A binder for this site on the DNA-directed RNA polymerase sigma-70 factor from Actinomycetota faces a mixed chemical problem. The target's helices present leucines and tryptophans, which favor being covered, close to charged side chains that need water or a polar partner. The binder has to accommodate both.

The target sequence is: MTAAHPREDDRQERFRRLAALVHEPLQRYALRRVEPADVDDIVAETLLVLWRRLDEVPADAELPWCYNVARNCVANLRRSETRRGRLIRRLAGEAPAAAGLDGARLELGPDLHGALASLRVKDREVVLLWAWEGLAPREIAIALGTSANAVSLRLSRAKRRLRAYLSHDEPGQDPTGAGQITGVSGKEAR

The starting design, a 65-residue helical minibinder, is: MKKEVKEFRKLMKEYLDKDSKAAFLFLKKNGYLFMAAREAKTEEEKEAVKAKLLEGIAYLKEQLA

Predicted complex (target, then binder):
């Protein structure tokens, strides 16, 4: 018998450090995807799952693993709100707007709607994790439960569609040399 | 204002090629300007959109320099 409960002390210390590491990223993740009033619940539920499943968390992918948990928590919240909203409308006879979160898709801004309307939901999720959370393709694959190759393909498609959108209203200008602004901004860095 | 839209679009394409992540974030914030430019009807609306386009153009030039 060595020291009393050394695994439990090590487990608690690892959890404390990891929770401190992921807390602010999880808050930002949730704020971008749910109403501000729900952010704390998403973060708390994710941290509870992290504590319960700490031994399953890979040391080199802790944050993406937590994003996968948070994604499931957000999905559960959205299903609950849709059901609650339908019930409230039945009881009140006339629906308040409170049920609109799951039924009112959170678009990537109205001005990008046309360019990104043909993207599937999973392609938009990849773009958001890559752009907002700053994840590399392998980390996104963990967060979404898919392969790094699928992530890279989805990013390439999204970039290509956005480039086509930027070219659509300028016939004959994109492939020509007239597309670059001249002046002092030549090839100075970047 | 057609001139400013063309320049903004061109610089956005260059930005997308240089730093795709930054370009996506910028476009999410500023992409409304493409629609706003098409939908502006009064001279007041057109001038407001033009001012925002010029701000975006200046920013993009700085990032691409």
């Amino acid at each position: 018998m060595t020291a009393a409960h050394p695994r439990e002390d090590d487990r608690q210390e690892r959890f404390r450090r990891l929770a401190a590491l992921v807390h602010e990223p999880l808050q930002r993740y949730a704020l971008r995807r749910v109403e501000p009033a729900d952010v704390d619940d998403i973060v708390a539920e994710t941290l509870l799952v992290l504590w319960r499943r700490l031994d399953e968390v890979p040391a080199d992918a802790e944050l993406p693993w937590c994003y996968n948990v948070a994604r499931n928590c957000v999905a559960n919240l959205r299903r609950s709100e849709t059901r609650r909203g339908r019930l409230i409308r039945r009881l009140a006879g006339e629906a308040p707007a409170a049920a609109g979160l799951d039924g009112a898709r959170l678009e990537l801004g109205p001005d990008l709607h046309g360019a990104l309307a043909s993207l599937r939901v999973k392609d938009r999720e990849v773009v958001l994790l890559w752009a907002w959370e700053g994840l590399a393709p392998r980390e996104i694959a963990i967060a979404l439960g898919t392969s790094a190759n699928a992530v890279s393909l989805r990013l390439s498609r999204a970039k290509r569609r956005l480039r086509a959108y930027l070219s659509h209203d300028e016939p004959g200008q994109d492939p020509t040399g007239a597309g670059q602004i001249t002046g002092v901004s030549g090839k100075e860095a970047r | 204002m057609k001139k400013e839209v063309k320049e903004f679009r061109k610089l956005m394409k260059e930005y997308l090629d240089k730093d795709s992540k930054a370009a996506f974030l910028f476009l999410k914030k500023n992409g409304y300007l493409f629609m706003a430019a098409r939908e502006a009807k009064t001279e007041e609306e057109k001038e407001a959109v033009k001012a925002k386009l010029l701000e975006g153009i200046a920013y993009l030039k700085e990032q691409l320099a």

All structures and effects on binding described here are computed, and none has been tested by experiment.

Residues numbered above 100 belong to the target, and the rest to the binder. In the starting model, the binder's first helix lays Met12 and Lys13 against the target's Leu166, while Arg9 and Asp17 form salt bridges with Asp169 and Arg163. Its second helix covers Leu112, Leu162 and the stretch from Trp130 to Trp132. Each mutant is built from the running best and compared with it.

What do tyrosine in place of Lys6 and lysine in place of Leu27 do to the interaction? They are predicted to loosen it. Lys6 has no steady partner on the target, but Leu27, on the second helix, rests against Leu112 and Leu162. The mutant cannot be placed reliably on the target. A charge between those leucines is the likelier culprit, though neither substitution is tested alone.

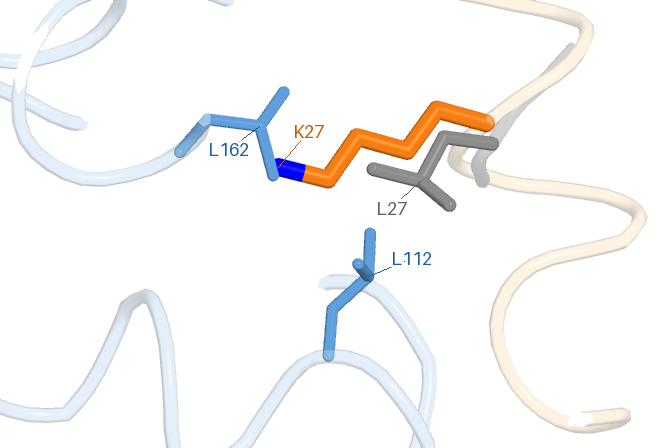
Lysine in place of Leu27, overlaid on the earlier pose near Leu112 and Leu162, with the old side chain gray, the new one orange and target residues blue. Dashes in these pictures mark polar contacts in a single prediction; the text follows the consensus of the predictions, so the two can differ.

Is serine in place of Lys28 any cause for concern? No, it is predicted to enhance binding. The lysine lies against Leu112 and Trp132, whereas serine only grazes these, Asp111 and Leu116, and the binder shifts position. Removing a long, charged side chain may let the second helix settle more comfortably. This mutant becomes the running best.

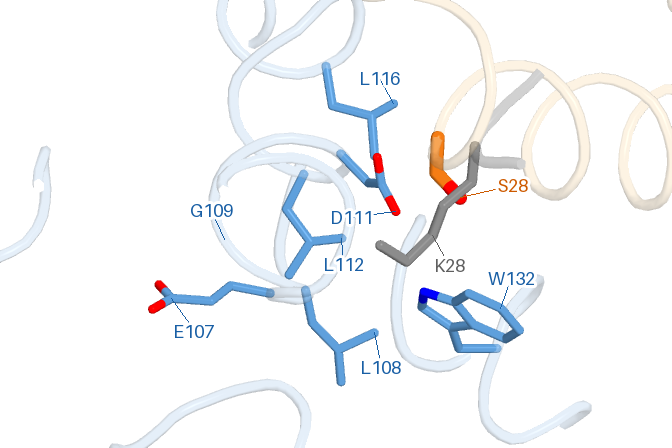
Serine in place of Lys28, with target residues including Asp111, Leu112, Leu116 and Trp132.

What happens to affinity with tryptophan in place of both Asp17 and Lys21, and lysine in place of Ser28? Predicted affinity falls sharply, and no dependable bound structure emerges. The mutant gives up the salt bridge to Arg163, puts a bulky ring where Lys21 meets Trp130 and Ala131, and undoes the helpful serine. Any of these could contribute.

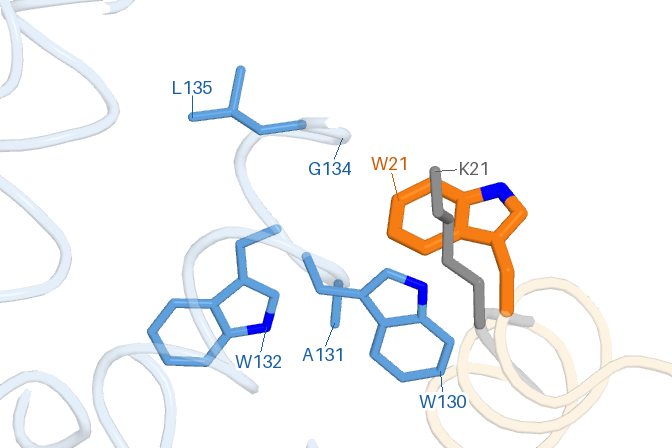
Tryptophan in place of Lys21, near the target's Trp130, Ala131 and Trp132.

Are isoleucine in place of Met12, serine in place of Lys13 and leucine in place of Phe24 a gain or a loss? Seemingly a large loss in modeled binding, with the binder's position left uncertain. Met12 and Lys13 cover Leu166, while Phe24 fills a broad patch that includes Leu116, Val127, Trp130 and Leu162. The substitutions plausibly thin the packing on both helices.

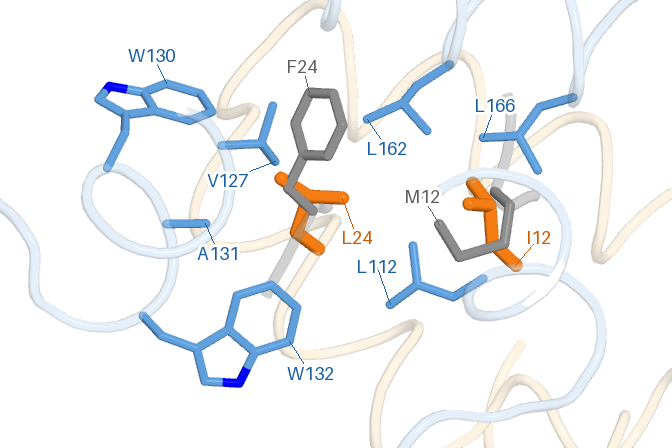
Leucine in place of Phe24 and isoleucine in place of Met12, with the target's Val127, Trp130, Leu162 and Leu166.

How does the interaction respond to isoleucine in place of Val5, phenylalanine in place of Leu16 and proline in place of Leu33? It is predicted to loosen greatly, leaving no convincing complex. Of the original residues, only Leu16 steadily touches the target, at Leu162 and Arg163. Proline, however, lacks the backbone hydrogen that a helix uses for bonding, so it could disrupt the second helix from outside the interface.

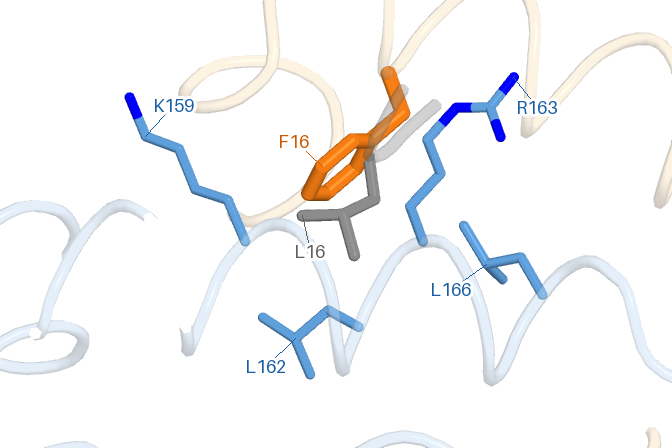
Phenylalanine in place of Leu16, among the target's Lys159, Leu162, Arg163 and Leu166.

Is tryptophan in place of Leu27 any cause for concern? Yes, binding is predicted to worsen. Leucine touches Ala115 and Leu162. Tryptophan keeps those contacts, reaches Leu112, Tyr165 and Leu166, and hydrogen bonds to Asp111 as the binder shifts. These richer contacts do not explain the setback.

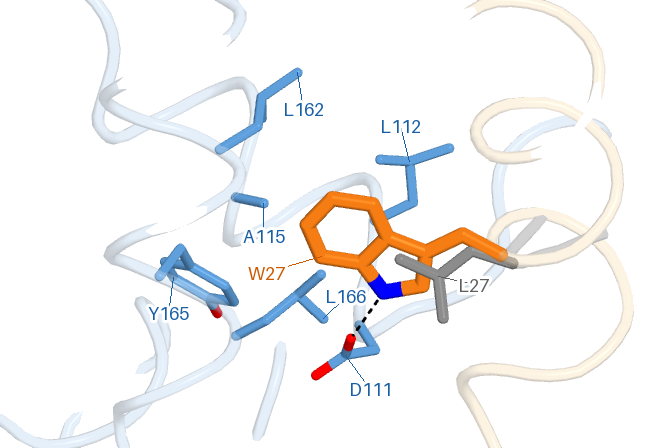
Tryptophan in place of Leu27, with the old binder overlaid on the new pose near the target's Asp111, Leu112, Leu162 and Tyr165.

What does leucine in place of Phe24 do to affinity on its own? It greatly reduces predicted affinity, and the binder no longer has a well-defined position. In this setting the aromatic ring seems to be an anchor, spanning the patch around Val127, Trp130 and Leu162 in a way the smaller leucine cannot.

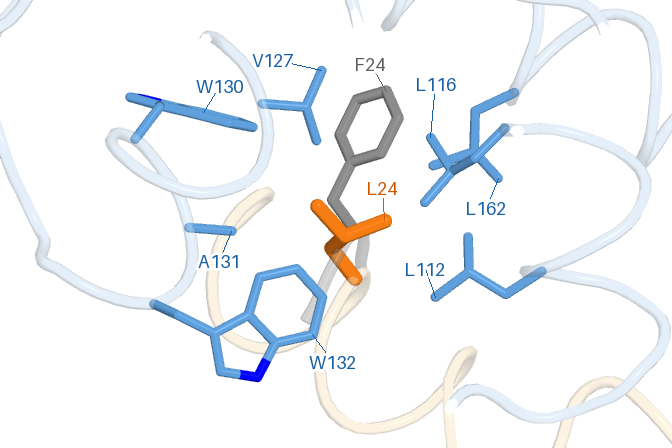
Leucine in place of Phe24, near the target's Leu116, Val127, Trp130 and Leu162.

Are isoleucine in place of Lys13, leucine in place of Phe24 and tryptophan in place of Leu27 a gain or a loss? Seemingly a large gain in modeled binding, and all three carry forward. Where Lys13 touches only Leu166, isoleucine also meets Arg163 and Ser167. Leu24 takes a narrower seat against Trp130 and Trp132. Trp27 bonds to Asp111 and spreads over Leu112, Ala115, Leu162, Tyr165 and Leu166, while Lys21 gains a hydrogen bond to the Trp130 backbone.

Two of these substitutions are unfavorable alone, so context matters. Perhaps tryptophan takes over as anchor and the smaller leucine gives it room, though the isoleucine's share cannot be separated out.

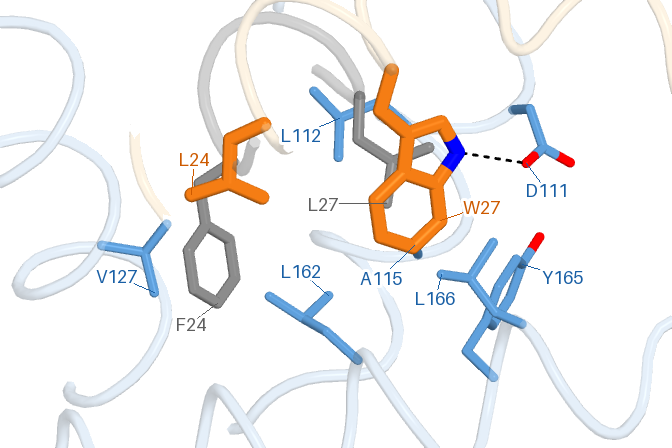
Leucine in place of Phe24 and tryptophan in place of Leu27, with the target's Asp111, Leu112, Val127, Leu162 and Tyr165.

What do proline in place of Arg9, phenylalanine in place of Leu16 and lysine in place of Leu24 do to the interaction? They loosen it severely in the prediction, which yields no trustworthy arrangement. Proline cannot reproduce Arg9's salt bridge to Asp169 and may distort the first helix. Lysine brings a charge to where Leu24 meets the target's tryptophans.

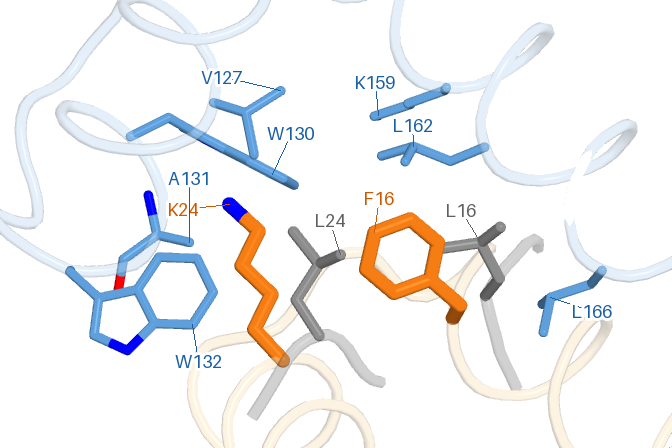
Phenylalanine in place of Leu16 and lysine in place of Leu24, overlaid on the earlier pose near the target's Trp130, Trp132 and Leu162.

Should we worry about glutamate in place of Leu16, glutamine in place of Ser20 and lysine in place of Leu24? Yes, binding is expected to be far worse, and the mutant's placement is unresolved. Leucines that cover Leu162, Trp130 and Trp132 become charged residues, which are probably costly to bury. Glutamine may also crowd the spot Ser20 occupies beside Trp130 and Lys159.

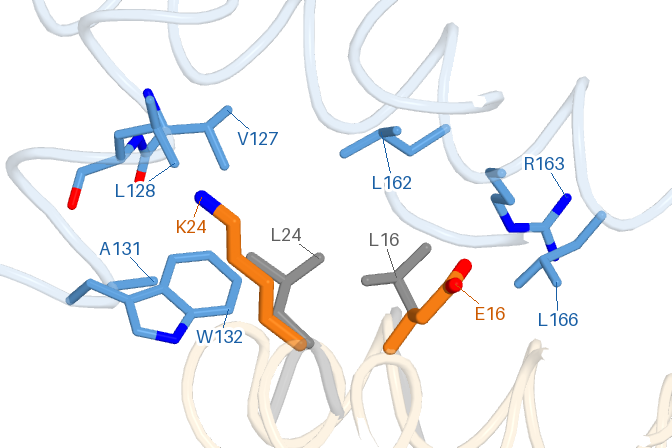
Lysine in place of Leu24 and glutamate in place of Leu16, overlaid on the earlier pose near the target's Trp132, Leu162 and Arg163.

What does tryptophan in place of Arg9 do to affinity? It reduces the computed affinity. Tryptophan keeps the hydrogen bond to the Leu166 backbone and adds packing against Ser167, Glu170 and Pro171, but the salt bridge to Asp169 goes. Trp27 also loses touch with Leu162, and Leu24 with Trp132. Extra surface at the edge apparently does not repay these losses.

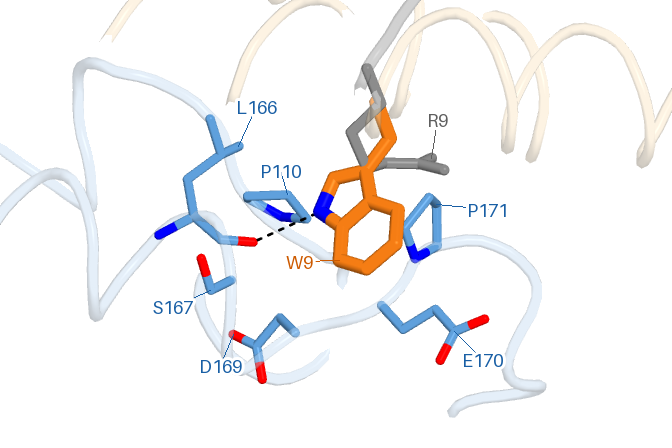
Tryptophan in place of Arg9, near the target's Leu166, Asp169, Glu170 and Pro171.

Is tyrosine in place of Ile13 a gain or a loss? A loss, the prediction suggests. Both side chains touch Arg163, Leu166 and Ser167, so the local contacts offer little explanation. Elsewhere Ser28 gains a hydrogen bond and Phe34 comes off Leu166, hinting that the larger ring alters the fit nearby.

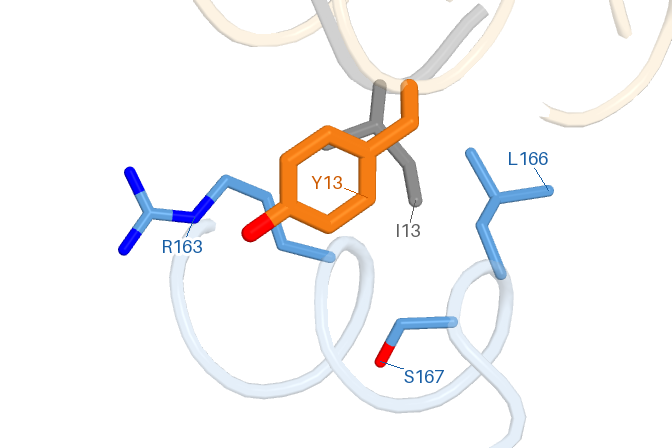
Tyrosine in place of Ile13, beside the target's Arg163, Leu166 and Ser167.

How does the interaction respond to asparagine in place of Lys21, phenylalanine in place of Leu24 and phenylalanine in place of Tyr32? It is predicted to loosen. Asparagine bonds to the backbone of Ala131 and Trp132 instead of Trp130. Phe24 reaches toward Leu112, Leu116 and Leu162, and position 32 loses its faint contact with Asp111. The binder shifts, drawing Leu16 off Arg163 and Ser20 off Lys159, which may outweigh the new packing.

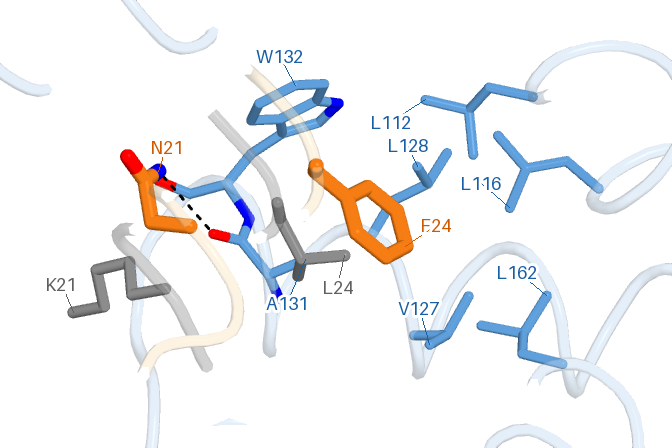
Phenylalanine in place of Leu24 and asparagine in place of Lys21, with the target's Leu112, Leu116, Ala131, Trp132 and Leu162.

Should we worry about lysine in place of Asp17, tryptophan in place of Phe34 and lysine in place of Arg38? Yes, predicted binding is far worse. Position 17 still touches Arg163, but a salt bridge becomes a meeting of positive charges, the most plausible cause. Trp34 keeps the contact with Leu166 and adds Asp111, while position 38 has no steady partner before or after.

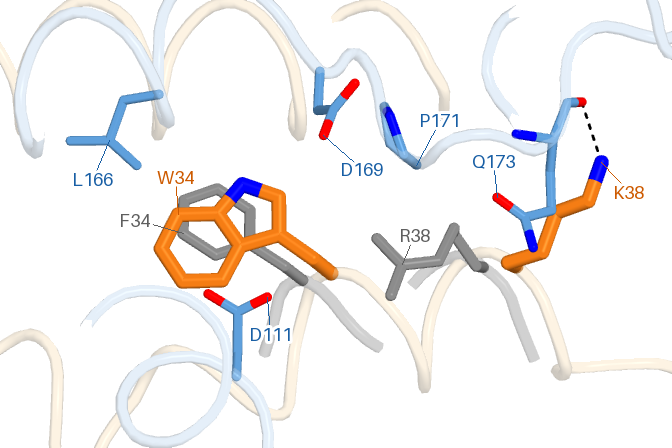
Tryptophan in place of Phe34 and lysine in place of Arg38, near the target's Asp111, Leu166 and Asp169.

What happens to affinity with proline in place of Arg9 and isoleucine in place of Leu25? Computed affinity drops steeply, with no reliable complex to inspect. Proline again removes the arginine that holds Asp169 and the Leu166 backbone, and it may strain the helix. Isoleucine, branched closer to the backbone, might also fit Trp132 less well than leucine does.

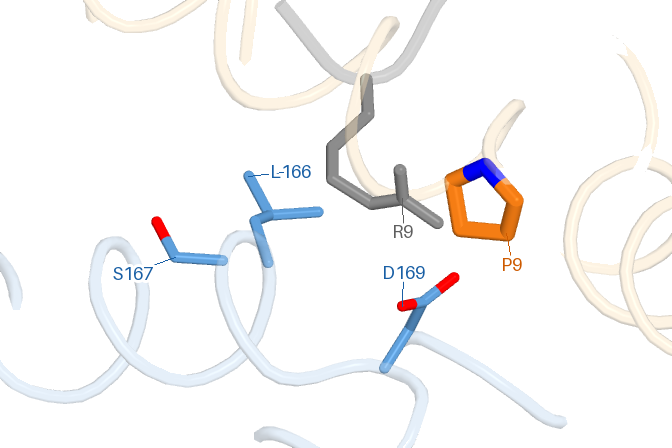
Proline in place of Arg9, overlaid on the earlier pose near the target's Leu166, Ser167 and Asp169.

Are phenylalanine in place of Leu16 and histidine in place of Leu25 a gain or a loss? A gain, the prediction suggests, and both join the running best. Phenylalanine keeps leucine's contacts with Leu162 and Arg163 and extends to Lys159 and Leu166. Histidine stays against Trp132 and adds a hydrogen bond to the Ala131 backbone, while Ser28 gains one to the Leu108 backbone. Either substitution could be responsible. The earlier mutants with Phe16 each carry a proline in a helix, which may mask any benefit.

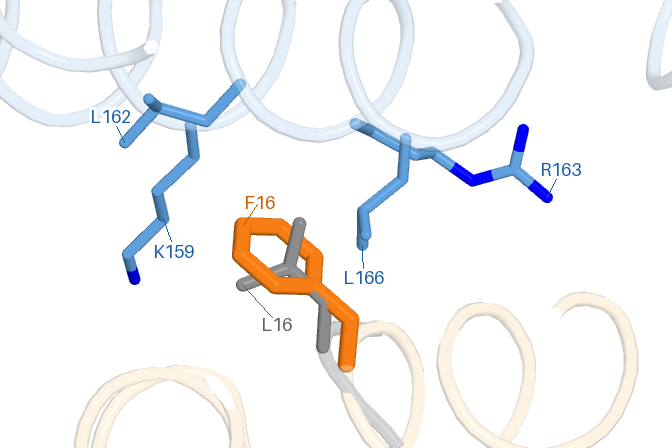
Phenylalanine in place of Leu16, with the target's Lys159, Leu162, Arg163 and Leu166.

What do tyrosine in place of His25 and threonine in place of Phe34 do to the interaction? They loosen it in the model. Tyrosine keeps neither histidine's bond to Ala131 nor its contact with Trp132, and threonine loses Phe34's light touch on Asp111 and Leu166. Ser28's bond to Leu108 goes too. An aromatic ring alone seems insufficient at position 25.

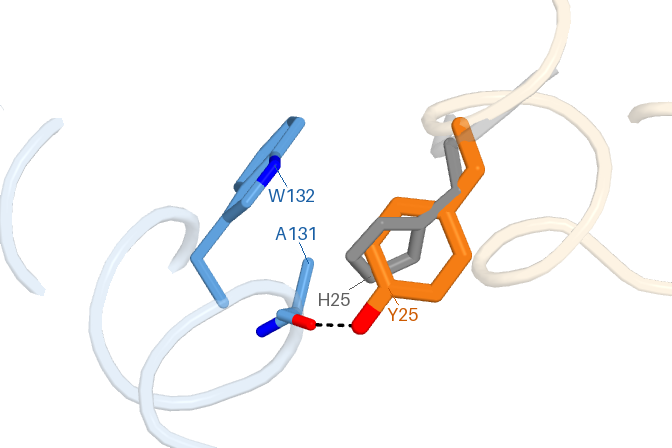
Tyrosine in place of His25, near the target's Ala131 and Trp132.

Are glutamate in place of Lys2, arginine in place of Lys21 and leucine in place of His25 any cause for concern? Yes, binding is expected to weaken. Arginine preserves lysine's contacts with Trp130 and Ala131, but glutamate loses Lys2's hold on Ala189 and Arg190. Leucine still touches Trp132 without bonding to Ala131, and Ser28's bond to Leu108 disappears. These losses together may account for the decline.

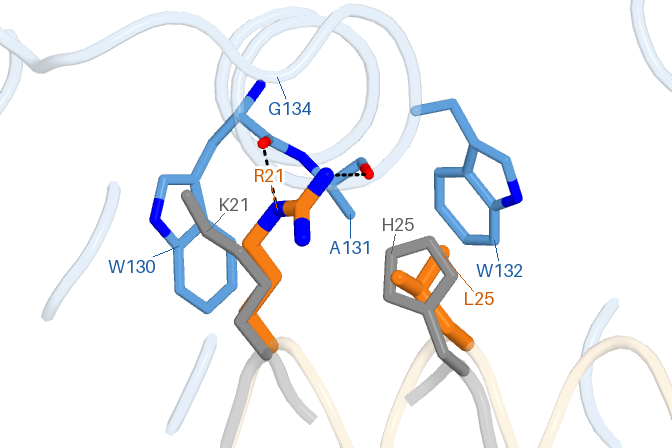
Arginine in place of Lys21 and leucine in place of His25, beside the target's Trp130, Ala131 and Trp132.

The best design overall carries Ile13, Phe16, Leu24, His25, Trp27 and Ser28. Its interface is modeled with confidence, and its predicted binding is far better than that of the starting design.

Its sequence is: MKKEVKEFRKLMIEYFDKDSKAALHFWSKNGYLFMAAREAKTEEEKEAVKAKLLEGIAYLKEQLA

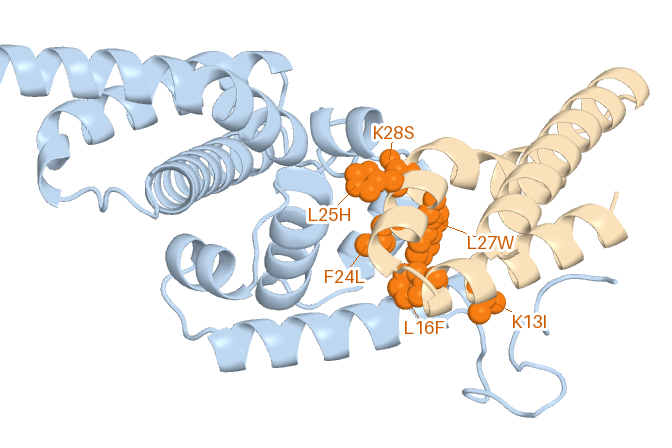
The whole final complex, with the target pale blue, the binder pale orange and the side chains that differ from the start as orange spheres.

For this target, the predictions favor a hydrophobic center built from side chains that fit together. On the binder's first helix, Ile13 and Phe16 cover the surface around Leu162 and Leu166. On the second, Trp27 combines broad packing with a bond to Asp111, and Leu24 meets the target's tryptophans. Ile13, Leu24 and Trp27 are best treated as a set, since position 24 prefers phenylalanine when the other two are absent.

Around that center, the predictions favor matched polar groups: Arg9 opposite Asp169, Asp17 opposite Arg163, and Lys21, His25 and a small Ser28 bonding to the target's backbone. They argue against proline in either helix, charges at positions 16, 24 and 27, a positive residue at 17, and bulky aromatic rings at 9 and 13.